Interviewer: The target is a YozE SAM-like domain-containing protein from an unclassified Phenylobacterium.

Target sequence: MALTFRAYIKEAVVTDTPTGGFIADAKQDPGLPEAACWAELRDYLKTRRVGRQAIRDALYAWREFEVARGPEA

Starting nanobody, numbered sequentially: EVQLVESGGGVVQPGGSLRLSCVASRIRLGSPAMAWYRQTPGNQRDWLATILFKGAAAYADSVKGRFTVSRDNAKNTVYLQMNSLRPEDTALYYCRDLSTDYWGQGTLVTVSS

All structures and binding outcomes here are computed rather than measured.

What does S31L+L52Y+L98W do to the starting nanobody?

Designer: It is predicted to be deleterious. The edits put larger side chains in CDR1, CDR2 and CDR3, respectively. Neither design has a reliable placement on the target, so contacts cannot explain the difference. The start remains the baseline.

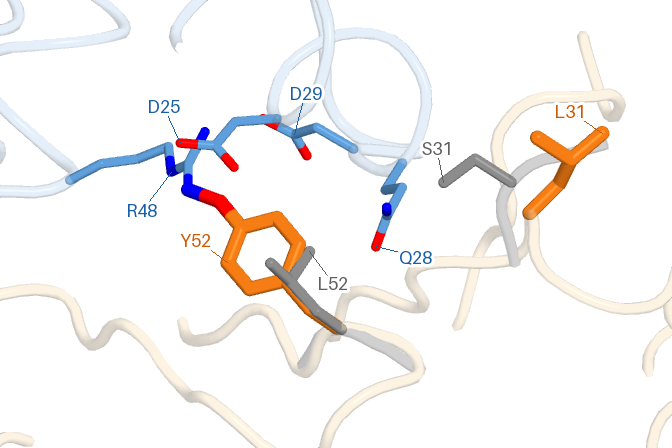
L52Y and S31L near target D25, Q28, D29 and R48, with the old binder overlaid on the new pose, old side chains gray, new ones orange and target residues blue. These views use one predicted model apiece and draw its polar contacts as dashes; the discussion ignores those that don't recur across predictions.

Interviewer: And T50S+K54G+L98I?

Designer: This variant is expected to enhance affinity and becomes the baseline. A credible pose now appears. In CDR2, binder S50 sits against target A68 and hydrogen-bonds to its backbone, while the backbone of G54 hydrogen-bonds to target E11. In CDR3, I98 rests on target helix residues E64, V67 and A68. Smaller CDR2 residues may allow a closer approach, but the edits share the credit.

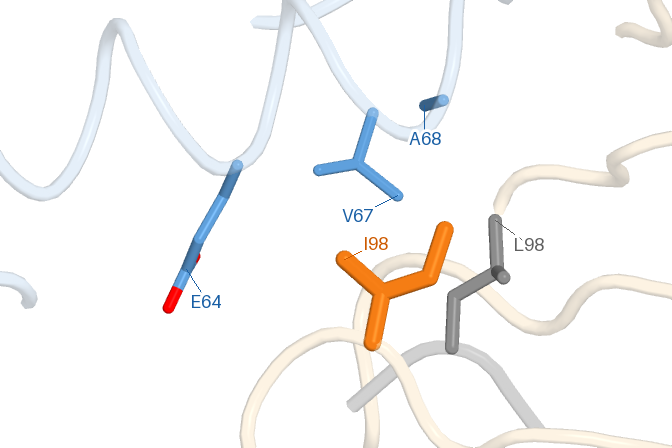
L98I beside target E64, V67 and A68.

Interviewer: What about L52I+S99K?

Designer: The pair is predicted to be deleterious, and the pose becomes uncertain. In the baseline, binder L52 nestles against target L3, Y8 and E11, while S99 in CDR3 grazes target E64. Lysine might seem a natural partner for that glutamate, but it may be too long, or isoleucine may branch too near the backbone.

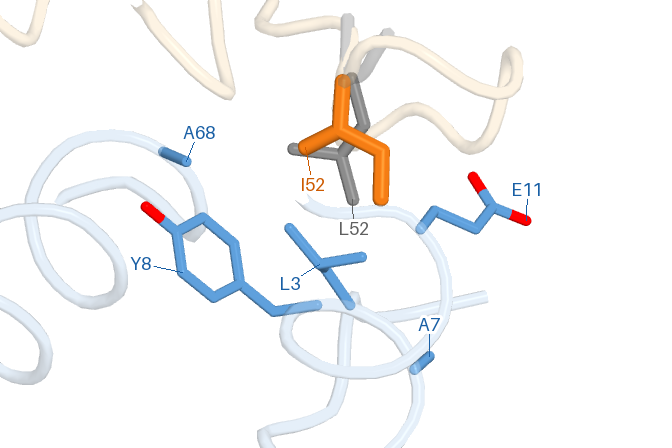
L52I among target L3, A7, Y8, E11 and A68.

Interviewer: How does L52E fare?

Designer: It is expected to reduce affinity sharply, with no dependable pose left. Leucine offers target L3 and Y8 a nonpolar surface. Glutamate would probably bury a charge there, next to the target's own negative E11.

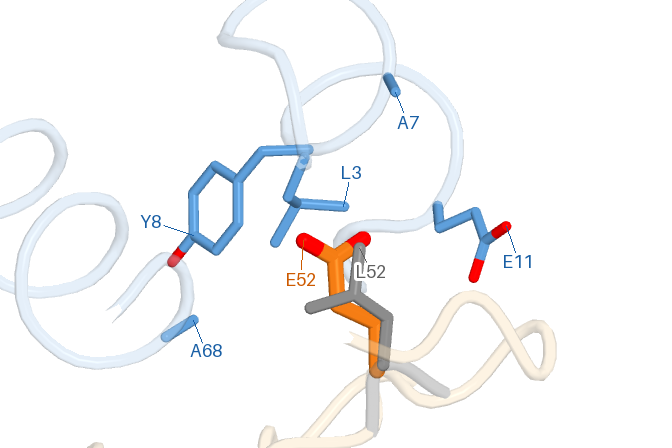
L52E overlaid on the baseline pose, with target L3, A7, Y8, E11 and A68.

Interviewer: Take L52K+G54I+G55I.

Designer: The prediction is strongly deleterious, and the binder has no clear placement. Besides replacing the leucine, this removes the CDR2 glycines whose backbones hydrogen-bond to target E11. Glycine permits turns that isoleucine resists, so the loop may be distorted, though the lysine could be enough to explain the loss.

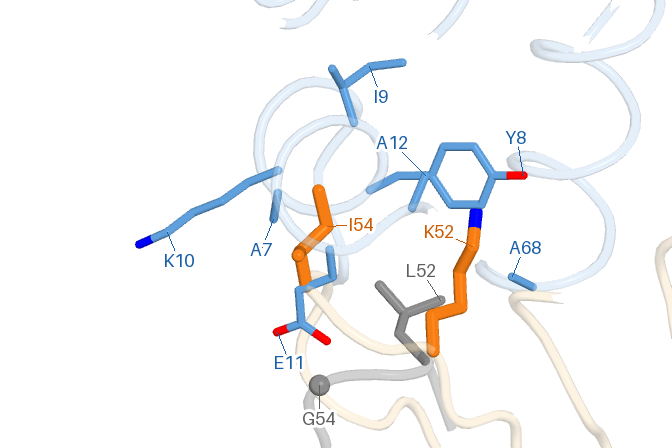
G54I and L52K overlaid on the baseline pose, with target A7 through A12 and A68.

Interviewer: What happens with S50I+G55N+R96F?

Designer: Affinity is expected to fall steeply, and the pose is no longer trustworthy. Isoleucine lacks the hydroxyl that binder S50 offers the backbone of target A68. Asparagine may disturb the turn where G55 meets target E11, and phenylalanine replaces a CDR3 arginine that brushes target V67. Any of these could contribute.

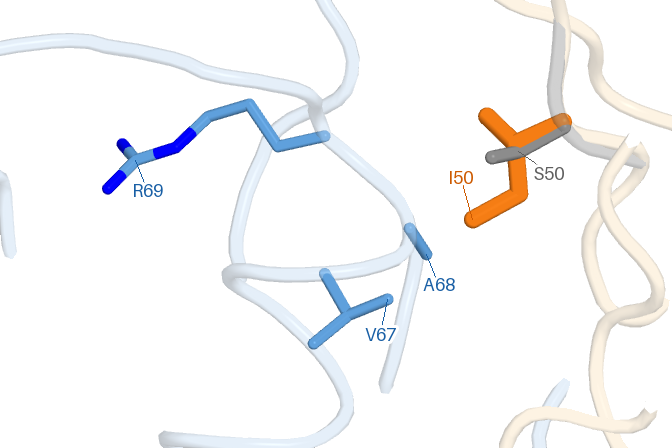
S50I overlaid on the baseline pose, with target V67, A68 and R69.

Interviewer: And L52F+G54L?

Designer: That is predicted to be highly deleterious, with no convincing pose. Both new residues are hydrophobic, but a ring may not fit where binder L52 meets target L3 and Y8, and leucine at 54 may hinder the backbone's approach to target E11. Their effects cannot be separated.

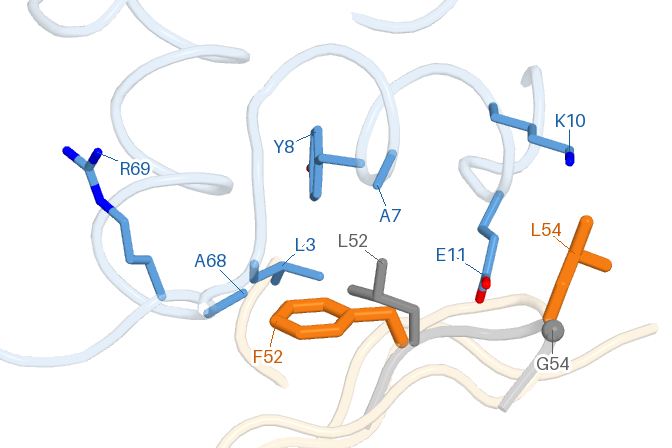
L52F and G54L overlaid on the baseline pose, with target L3, A7, Y8, K10, E11, A68 and R69.

Interviewer: What does L52K do by itself?

Designer: Alone, it is expected to reduce affinity greatly, again leaving the placement unresolved. Lysine could in principle pair with target E11, yet both charges fare badly here. I infer that nonpolar contact with target L3 and Y8 matters more than a possible salt bridge.

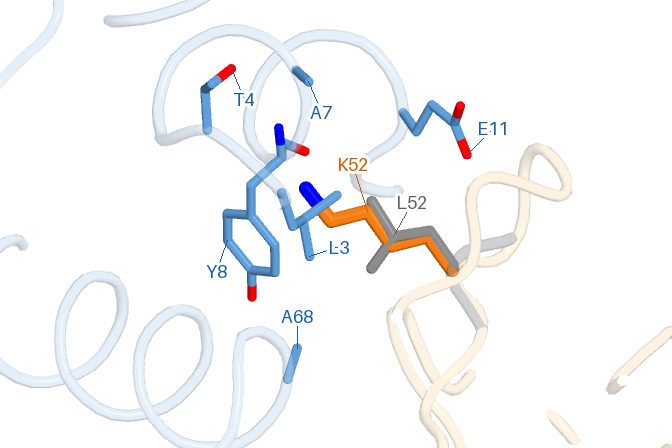
L52K overlaid on the baseline pose, with target L3, T4, A7, Y8, E11 and A68.

Interviewer: How about A56T+S99N?

Designer: This is predicted to be beneficial, and both edits enter the baseline. In CDR2, binder A56 hydrogen-bonds to target E11 through its backbone; threonine keeps that and adds a side-chain bond. Where S99 only skims target E64, asparagine's longer amide hydrogen-bonds to both Y8 and E64. Either edit could account for the gain.

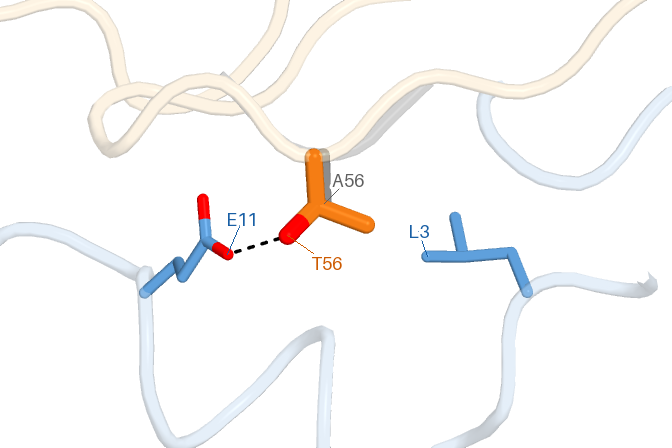
A56T beside target L3 and E11.

Interviewer: What comes of G30D+S50H+G55A?

Designer: A large reduction in affinity is expected, and no reliable pose survives. Binder G30, in CDR1, has only a glancing contact with target V13. Histidine may crowd target A68 where serine fits closely, and even alanine at 55 might strain the turn beside target E11. The cause remains unassigned.

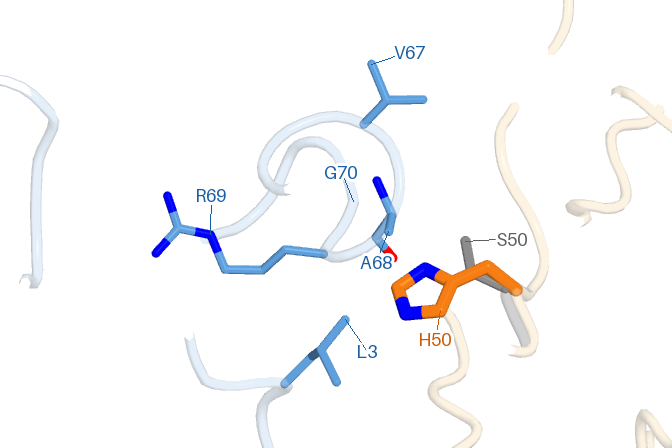
S50H overlaid on the baseline pose, with target L3, V67, A68, R69 and G70.

Interviewer: And G30R+S50E+T56D?

Designer: This variant is predicted to be severely deleterious, with its placement in doubt. Arginine adds bulk near target V13. The other edits swap hydroxyls for carboxylates, which normally cannot donate hydrogen bonds. Binder E50 would probably face the backbone oxygen of target A68, and D56 the negative E11, both plausibly poor matches.

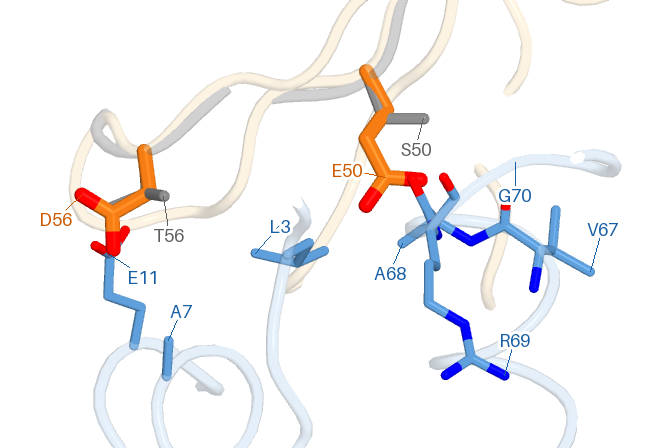
S50E and T56D overlaid on the baseline pose, with target L3, A7, E11 and V67 through G70.

Interviewer: What is the outlook for A33V+F53R?

Designer: It is expected to reduce affinity. In CDR1, valine sits more fully against target Y8 and A68 than alanine does. In CDR2, however, F53 lies on target V13, whereas arginine makes only faint contact with V13 and E11. Binder G55 and T56 also lose their backbone hydrogen bonds to E11, and N99 its bond to target E64. One snugger contact seems to be outweighed by a shift across the interface.

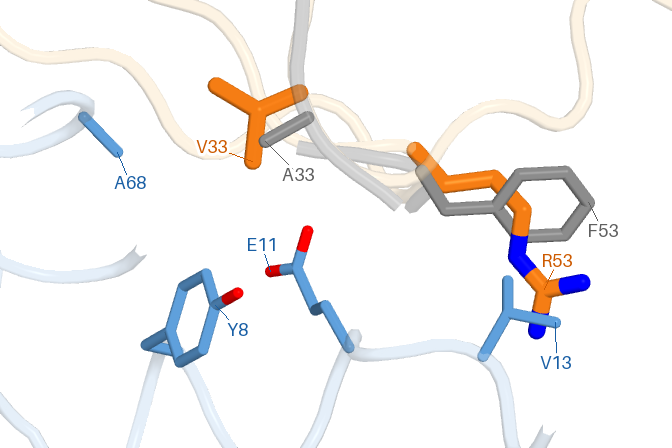
A33V and F53R with target Y8, E11, V13 and A68.

Interviewer: What about L52A?

Designer: The edit is predicted to be very deleterious, and the pose cannot be trusted. Alanine brings no charge or extra bulk, but is probably too short to reach target L3, Y8 and E11. This suggests that leucine contributes by filling the space.

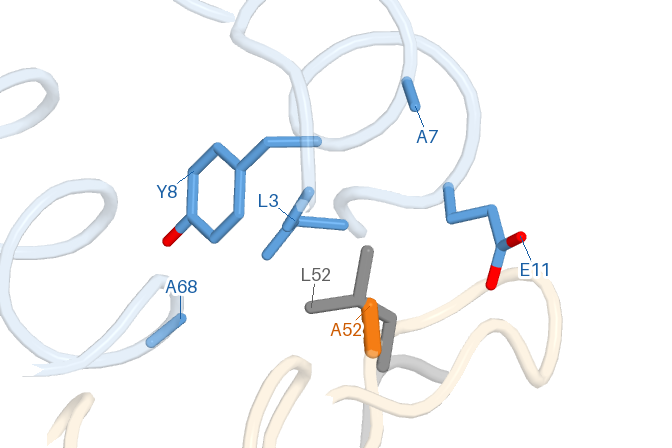
L52A overlaid on the baseline pose, with target L3, A7, Y8, E11 and A68.

Interviewer: How does F53Y+N99S compare?

Designer: It is predicted to be about neutral, so the baseline stands. Tyrosine lies on target V13 much as phenylalanine does. Serine gives up the hydrogen bonds from binder N99 to target Y8 and E64. Either those bonds are worth little or tyrosine compensates in a way the contacts do not show.

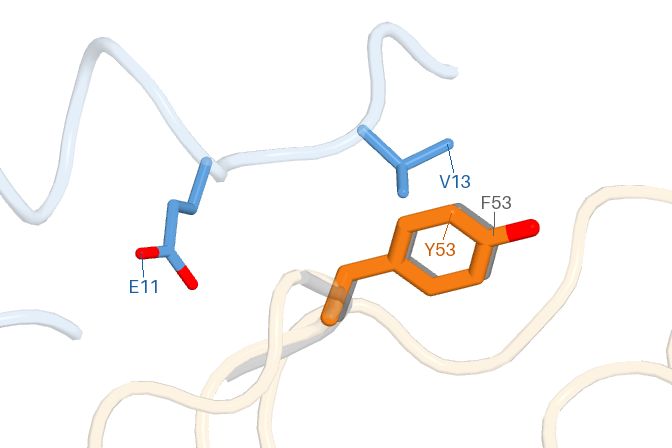
F53Y beside target E11 and V13.

Interviewer: And F53P?

Designer: Proline is expected to enhance affinity substantially, and it joins the baseline. It keeps the contact with target V13 and also presses against E11, while binder R96 settles more firmly on target V67. An aromatic ring thus appears unnecessary. Proline restricts the backbone, so it may hold the neighboring glycine turn in a shape that suits E11.

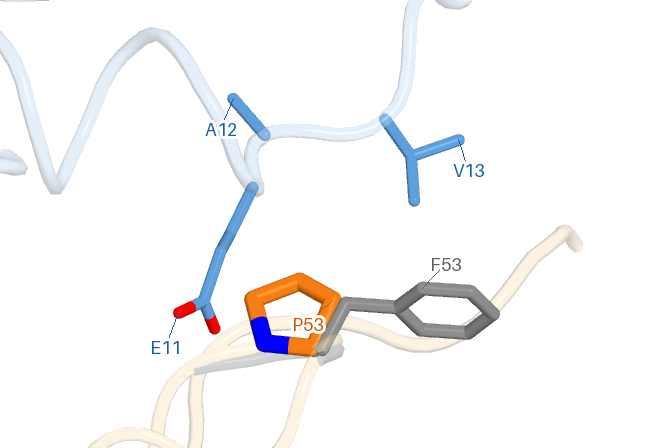
F53P beside target E11, A12 and V13.

Interviewer: What does I98L do?

Designer: It is predicted to be strongly deleterious. Binder I98 covers target E64, V67 and A68, whereas leucine keeps V67 and A68 but misses E64. Binder R96 also loses its seat on V67, and N99 its hydrogen bond to target Y8. The two side chains are isomers, so isoleucine's branching probably positions CDR3 against the helix. This also suggests that L98I contributes to the earlier gain.

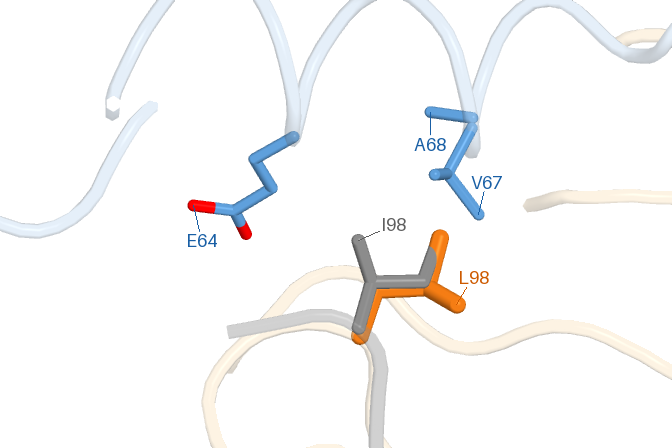
I98L beside target E64, V67 and A68.

Interviewer: Which design comes out best overall?

Designer: The one carrying T50S+K54G+L98I, A56T+S99N and F53P. It is predicted to bind far better than the start, with a confidently modelled interface.

Its sequence is: EVQLVESGGGVVQPGGSLRLSCVASRIRLGSPAMAWYRQTPGNQRDWLASILPGGTAAYADSVKGRFTVSRDNAKNTVYLQMNSLRPEDTALYYCRDINTDYWGQGTLVTVSS

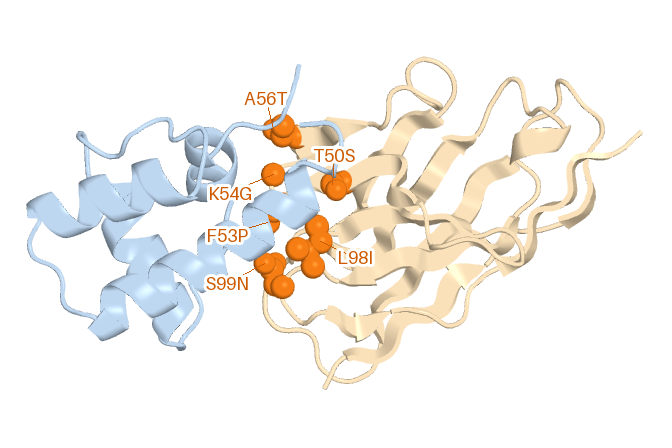
The final complex, with the target pale blue, the binder pale orange and side chains that differ from the start as orange spheres.

Interviewer: What does this target want from a binder?

Designer: The predictions favor closely fitted nonpolar side chains, with hydrogen-bond donors around target E11. The clearest evidence is for leucine at binder 52 against target L3, Y8 and E11, proline at 53 against E11 and V13, and isoleucine at 98 against E64, V67 and A68.

With less certainty, since these change only in combinations, they favor a small serine at 50 for the backbone of target A68, and glycines at 54 and 55 followed by threonine at 56 for E11. Asparagine at 99 reaches target Y8 and E64, though serine is tolerated alongside Y53.

Binder R96 on target V67 and A58 on L3 add support. In the framework, W47 lies on target R69, G70 and P71, and D61 makes a backbone hydrogen bond to E72 despite their like charges.

The predictions argue against charging or shrinking position 52 and against leucine at 98. More tentatively, they disfavor bulk at 50, 54 and 55, and an acidic side chain facing target E11.